The target is a bacterial peptidase.

Target sequence: MIISFKHKGIEQFFETGSKKGIQADHASKLARLLDRLDSSTSPKDMDLPAYRLHTLKGREKGRWSVWVNGNWRLTFEFEGENVILVDYEDYH

Starting minibinder sequence: MSREDRRRRAERVEDYVEVLRELRREGRLKGLGMYSWVAALRQRNPGASEAEAFAAVREFRKRYMMQ

Co-folded model of the target and the binder:
């Protein structure tokens, strides 16, 4: 279950459906990603080909990334069976 | 919005929280996330606005899943 966010706009989208803090054309993909992430108990529940799941390294070791669109990623950690510090990032 | 309108909306949201309890007891919400819970509630109650459905799911999670 998702219990915390780093990104205010993605938190607002998850909690209320408001698109104000996200790119509106990402909304359908983000809804599907967040829905599956919220029902996930481990990173492998997010291991679908289209998601391009991978671990991050260096100072972000222990975090995971899935693809949203273009350079945009959804990143997160697992704390037990819960998901924490969900972020919505533009990778260049 | 008037005090009466806020009260009526709060009553509808409370009714929808009870519907979510029923859906959960029926096993219809198992393995699903926030968006799917909102969709299931609105499917059972087509008169529920998106805002009301999200409010009901947030309240359910707070009461029964997070604490």
């Amino acid at each position: 279950m998702i219990i915390s966010f780093k990104h205010k706009g993605i938190e607002q989208f998850f909690e209320t459906g408001s698109k104000k803090g996200i790119q509106a054309d990402h909304a359908s993909k983000l809804a599907r990603l967040l829905d599956r992430l919220d029902s996930s108990t481990s990173p492998k529940d997010m291991d679908l080909p289209a998601y391009r799941l991978h671990t991050l390294k260096g100072r972000e070791k222990g975090r995971w990334s899935v693809w949203v669109n273009g350079n945009w990623r959804l990143t997160f950690e697992f704390e037990g069976e819960n998901v924490i510090l969900v972020d919505y990032e533009d990778y260049h | 919005m008037s005090r009466e309108d806020r009260r009526r909306r709060a009553e509808r949201v409370e009714d929808y929280v009870e519907v979510l309890r029923e859906l959960r007891r029926e096993g219809r919400l198992k393995g699903l996330g926030m968006y799917s819970w909102v969709a299931a509630l609105r499917q059972r109650n087509p008169g529920a606005s998106e805002a009301e459905a999200f409010a009901a799911v947030r309240e359910f999670r707070k009461r029964y899943m997070m604490q």

Every structure and binding outcome described here is computed rather than measured.

Q: Would the W37M variant outcompete the starting binder, our first incumbent, for the target?

A: Yes, it is predicted to, and it becomes the incumbent. Neither Trp37 nor Met37, in the binder's second helix, holds a steady contact with the target, and binder Gly31 loses its backbone hydrogen bond to target Ser39. The contacts do not explain the gain.

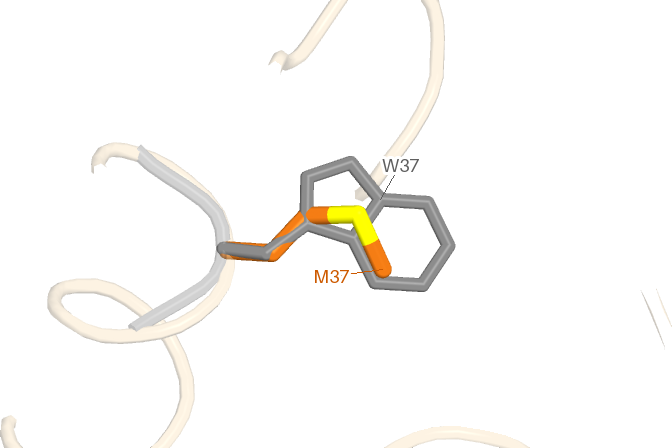
W37M, with the old side chain gray and the new one orange; target residues, blue in these close-ups, are too distant to appear here. In every panel, a dashed line is a polar contact in that particular model; the description keeps to bonds found in a majority of the models.

Q: Is M34P harmful or helpful?

A: Very harmful, by prediction. In the binder's second helix, Met34 lies against target Phe14 and Glu15 while its backbone hydrogen-bonds to target Asp35 and Asp38. Proline touches Phe14 and Asp38 but loses those bonds, probably in part because it has no backbone NH. Binder Arg58 and Arg61 also lose hydrogen bonds to the target's backbone.

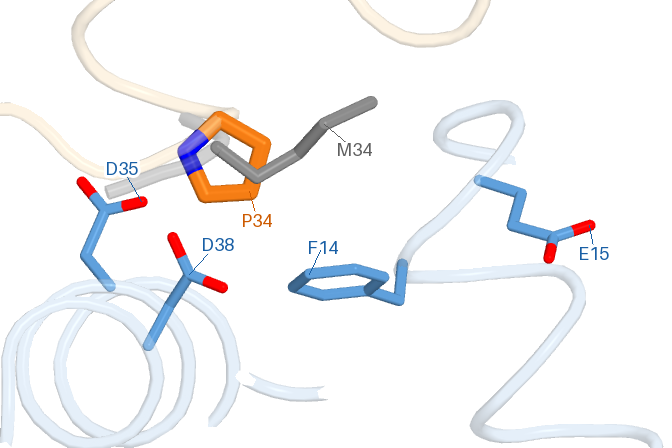
M34P beside target Phe14, Glu15, Asp35 and Asp38.

Q: How does the S36K variant bind compared with the incumbent?

A: Far more weakly, as modelled. Binder Ser36, in the second helix, hydrogen-bonds to target Asp35 through both backbone and side chain. Lysine keeps the backbone bond and trades the hydroxyl's bond for packing and a salt bridge. Opposite charge seems a poor substitute for a small, well-placed donor.

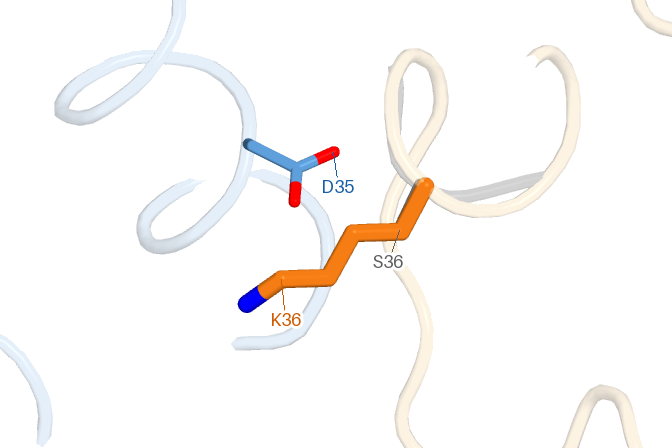
S36K beside target Asp35.

Q: If the binder carried S36N, would its binding get stronger?

A: No, it is expected to weaken greatly. Asparagine preserves both kinds of hydrogen bond to target Asp35 and adds packing, so the contacts reveal no obvious loss. Taken with lysine, this suggests that serine's size and geometry matter.

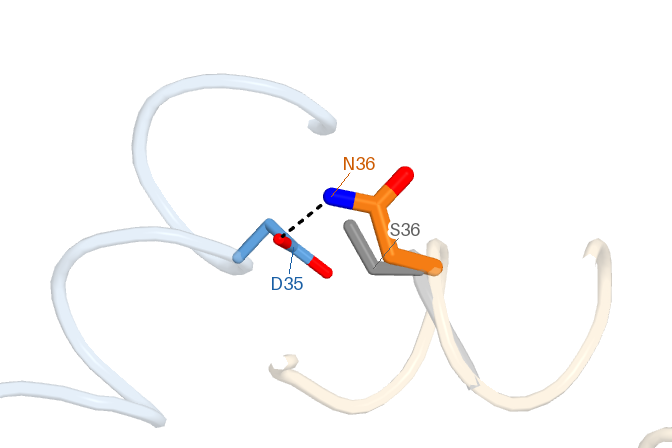
S36N beside target Asp35.

Q: How does the Y35L variant stack up against the incumbent?

A: Far behind in predicted binding. Binder Tyr35, in the second helix, rests against target Phe13, Phe14, Ala31 and Asp35 and hydrogen-bonds to the Phe13 backbone. Leucine keeps the Ala31 and Asp35 contacts but reaches neither phenylalanine, so hydrophobicity alone appears insufficient.

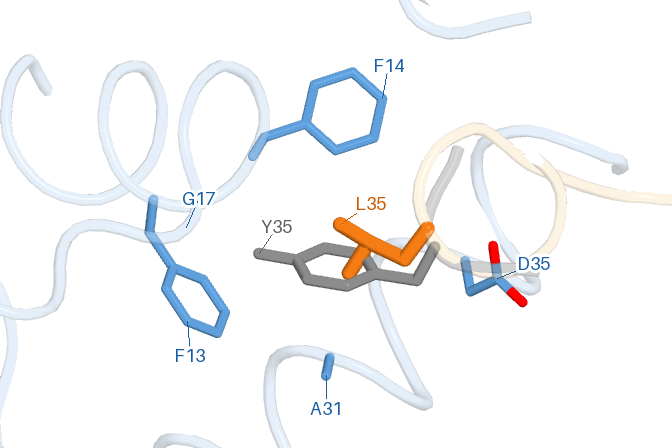
Y35L among target Phe13, Phe14, Gly17, Ala31 and Asp35.

Q: Would the F54W variant outcompete the incumbent?

A: No, it is predicted to lose badly. Both rings, on the binder's third helix, cover target Glu15, Thr16 and Gly17. With tryptophan, however, binder Met34 loses its backbone bond to target Asp38, and binder Met65 leaves target Met1. The larger ring may shift the binder out of position.

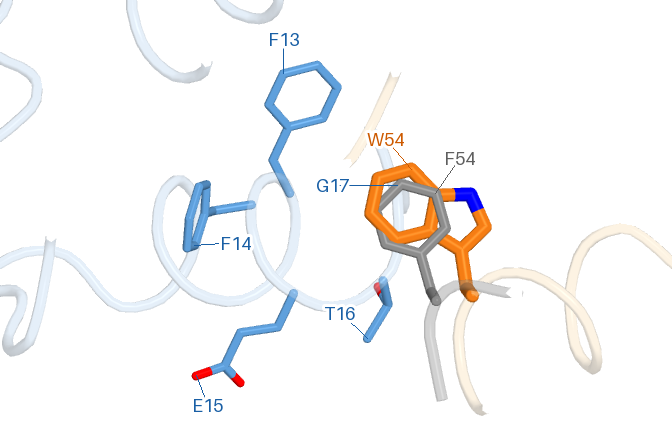
F54W beside target Phe13 through Gly17.

Q: Is D15R harmful or helpful?

A: Helpful, by prediction, so it joins W37M in the incumbent. Neither residue, in the binder's first helix, contacts the target steadily, though binder Tyr35 now also reaches target Leu34. Reversing the charge might suit the acidic binding site or the binder's own fold, but both explanations are conjecture.

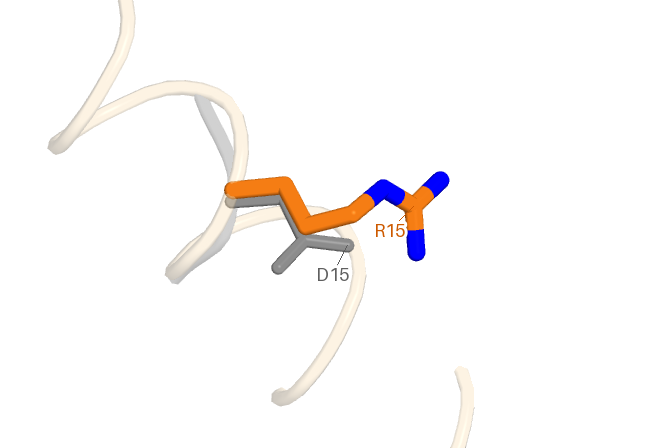
D15R, with no target residue near enough to draw.

Q: How does the R61F variant bind compared with the incumbent?

A: Much more weakly, as computed. Binder Arg61, in the third helix, lies against target Met1 and Phe14, hydrogen-bonds to the target's Ile2 backbone and forms a salt bridge with its Asp38. Phenylalanine can supply neither polar interaction, a likely cause, although this variant's placement is too uncertain to read contacts from.

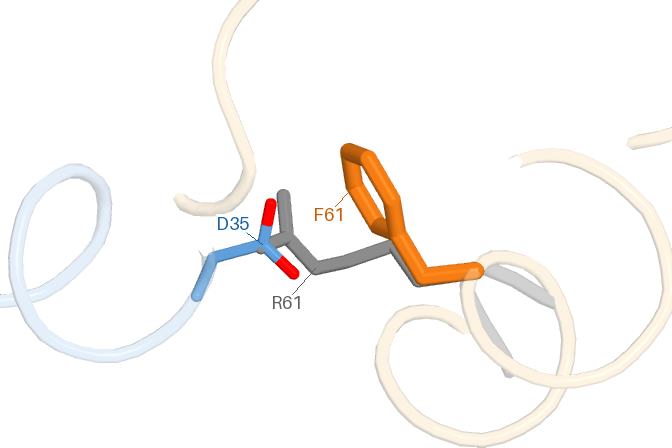
R61F near target Asp35, with the old binder laid onto the new pose.

Q: If the binder carried G31Y, would its binding get stronger?

A: No, predicted binding stays about the same, and the incumbent remains. Glycine and tyrosine at this binder loop position both merely graze target Ser39, so the ring apparently finds little to grip.

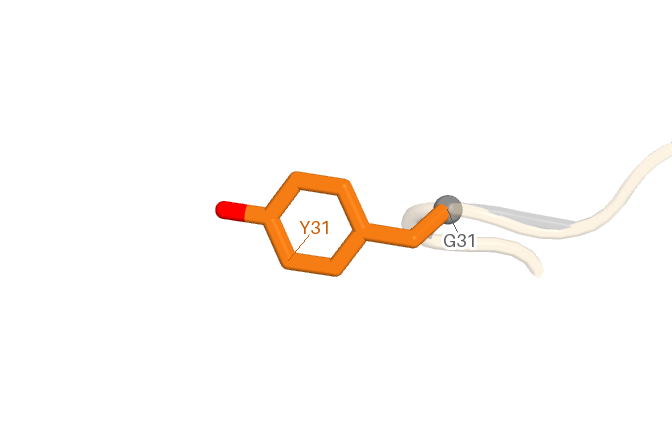
G31Y, with no target residue near enough to draw.

Q: How does the L32T variant stack up against the incumbent?

A: Far behind in predicted binding. Binder Leu32, in the same loop, only brushes target Ser39, yet the threonine variant cannot be placed reliably. Target contacts do not explain this; perhaps a large hydrophobic residue supports the loop's shape.

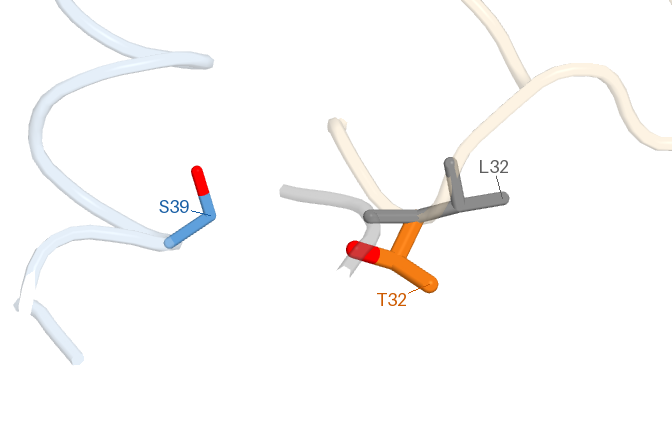
L32T beside target Ser39.

Q: Would the Y35N variant outcompete the incumbent?

A: No, it is expected to lose. The incumbent's Tyr35 meets target Phe13, Phe14, Ala31, Leu34 and Asp35, hydrogen-bonding to both phenylalanine backbones. Asparagine retains only the packing and backbone bond with Asp35, and leaving the hydrophobic patch is the likely cost. The contacts do not show why leucine's setback is larger.

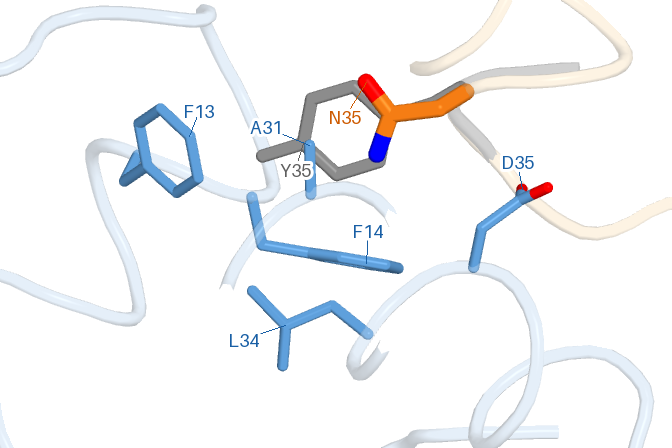
Y35N among target Phe13, Phe14, Ala31, Leu34 and Asp35.

Q: Is M66L harmful or helpful?

A: Neither, by prediction, so Met66 stays. In the binder's tail, methionine and leucine both lean on target Met1, and either hydrophobic side chain seems adequate.

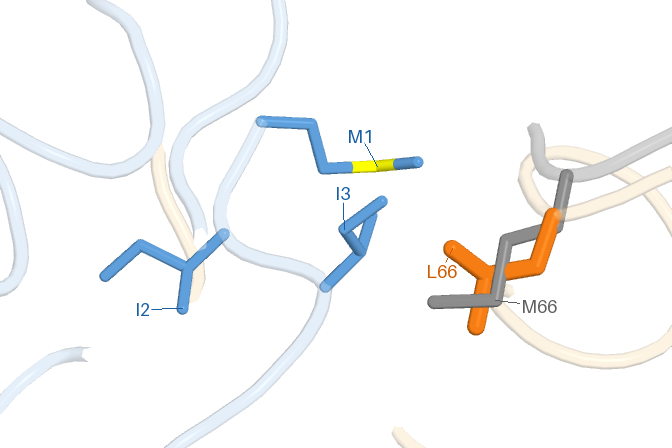
M66L beside target Met1, Ile2 and Ile3.

Q: How does the Y35V variant bind compared with the incumbent?

A: Far more weakly, as modelled. No trustworthy arrangement of the complex emerges, so valine's contacts are unknown. Its short, branched side chain presumably cannot span the patch that tyrosine covers.

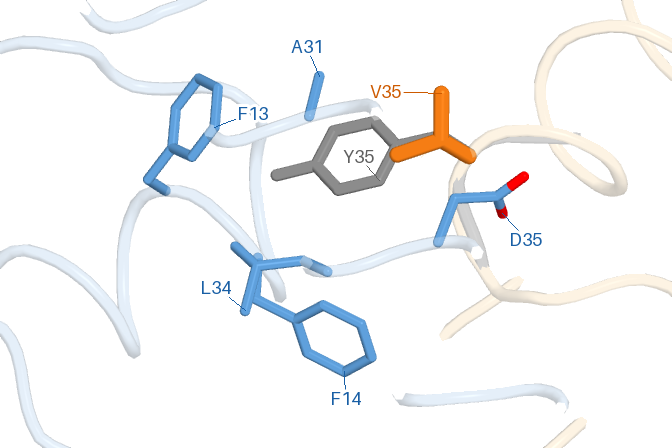
Y35V among target Phe13, Phe14, Ala31, Leu34 and Asp35.

Q: If the binder carried Y35F, would its binding get stronger?

A: Yes, it is predicted to, and the swap enters the incumbent. Phenylalanine gives up the hydrogen bonds to the backbones of target Phe13 and Phe14 but keeps all the ring's packing partners and the backbone bond to target Asp35. The ring therefore seems to be what matters, while the hydroxyl's bonds may not repay the cost of removing it from water.

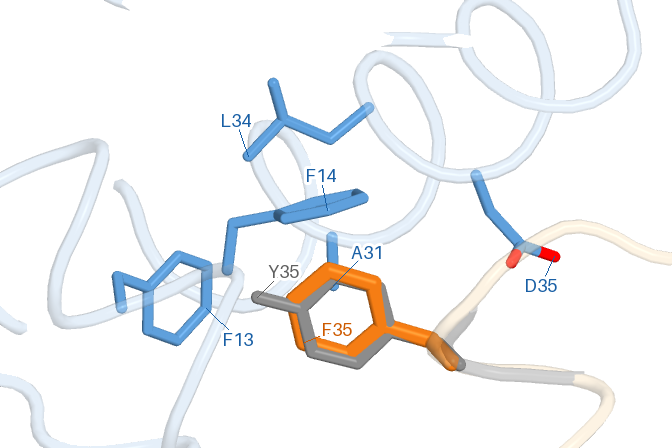
Y35F among target Phe13, Phe14, Ala31, Leu34 and Asp35.

Q: How does the L32F variant stack up against the incumbent?

A: Roughly level in predicted binding, so Leu32 stays. Like leucine, phenylalanine just skims target Ser39. New backbone hydrogen bonds, from binder Gly31 to target Ser39 and from binder Gly33 to target Asp35, bring no clear benefit. Set beside threonine, this suggests that the position needs hydrophobic bulk.

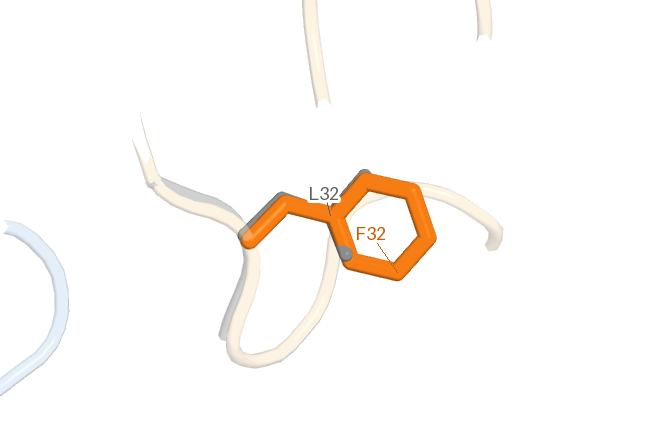
L32F, with no target residue near enough to draw.

Q: Would the M34Y variant outcompete the incumbent?

A: No, it is predicted to lose. Tyrosine keeps methionine's contacts and adds a hydrogen bond to the backbone of target Glu15, while binder Arg58 exchanges its own bond to that backbone for a salt bridge with Glu15. Flexible methionine may simply fit better than a rigid ring.

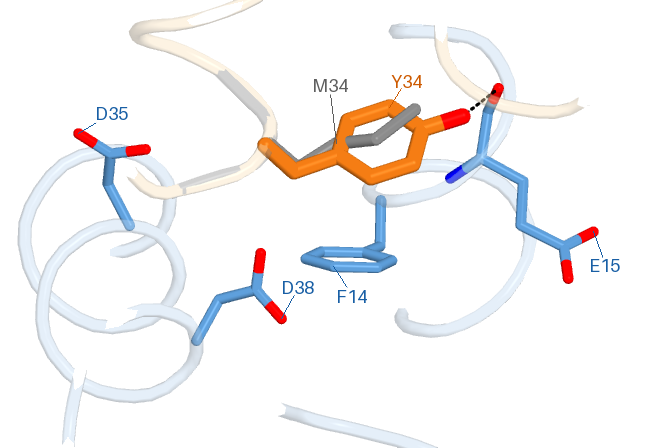
M34Y beside target Phe14, Glu15, Asp35 and Asp38.

Q: Is R58K harmful or helpful?

A: Neither, as computed, and Arg58 is retained. From the binder's third helix, both residues lie along target Glu15. Lysine replaces arginine's hydrogen bond to the Glu15 backbone with a salt bridge, and binder Phe54 gains contact with target Phe14. The changes appear to balance.

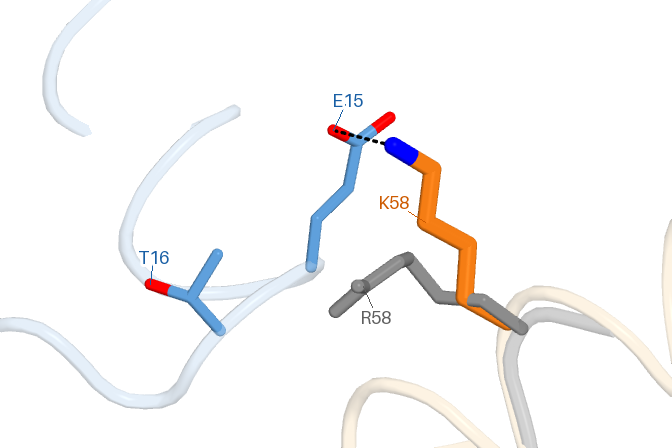
R58K beside target Glu15 and Thr16.

Q: How does the F54L variant bind compared with the incumbent?

A: Much more weakly, by prediction. Leucine touches target Thr16 but gives up Glu15 and Gly17. Binder Phe35 also loses target Phe13, and binder Arg58 switches from the backbone of target Glu15 to a salt bridge with it. Since tryptophan fares badly too, this surface seems to suit a ring of phenylalanine's size.

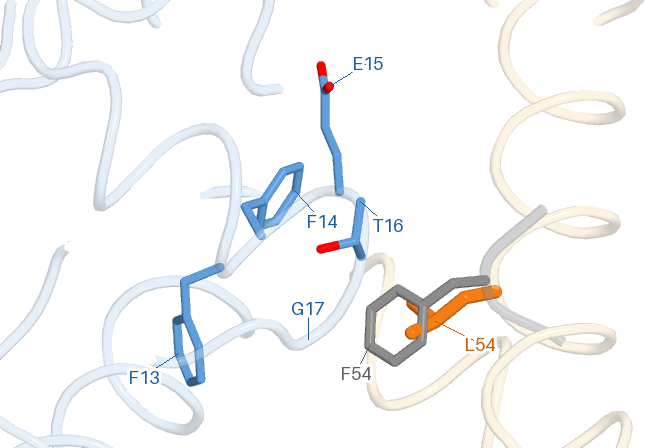
F54L beside target Phe13 through Gly17.

The best design overall carries W37M, D15R and Y35F, and is predicted to bind far better than the start.

Final sequence: MSREDRRRRAERVERYVEVLRELRREGRLKGLGMFSMVAALRQRNPGASEAEAFAAVREFRKRYMMQ

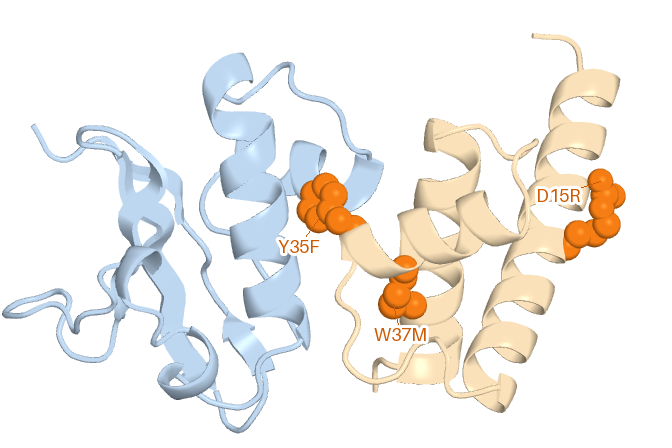
The final complex, with the target pale blue, the binder pale orange and the side chains that differ from the start as orange spheres.

The predictions favor an interface carried by the binder's second and third helices. On the second, they favor flexible Met34 with its backbone free to bond to target Asp35 and Asp38, Phe35 on the target's hydrophobic patch, and small Ser36 bonding to target Asp35. On the third, they favor Phe54 across target Glu15 to Gly17, arginine or lysine at 58, and Arg61 paired with target Asp38. At the binder's margins, leucine or phenylalanine serves at 32 and methionine or leucine at 66, while Met37 and Arg15 help without steady target contact.

The swaps they disfavor are proline or tyrosine at 34, nonaromatic residues at 35, longer side chains at 36, leucine or tryptophan at 54, phenylalanine at 61 and threonine at 32. An added hydrogen bond or salt bridge does not by itself improve predicted binding; on this target, fit appears to matter more.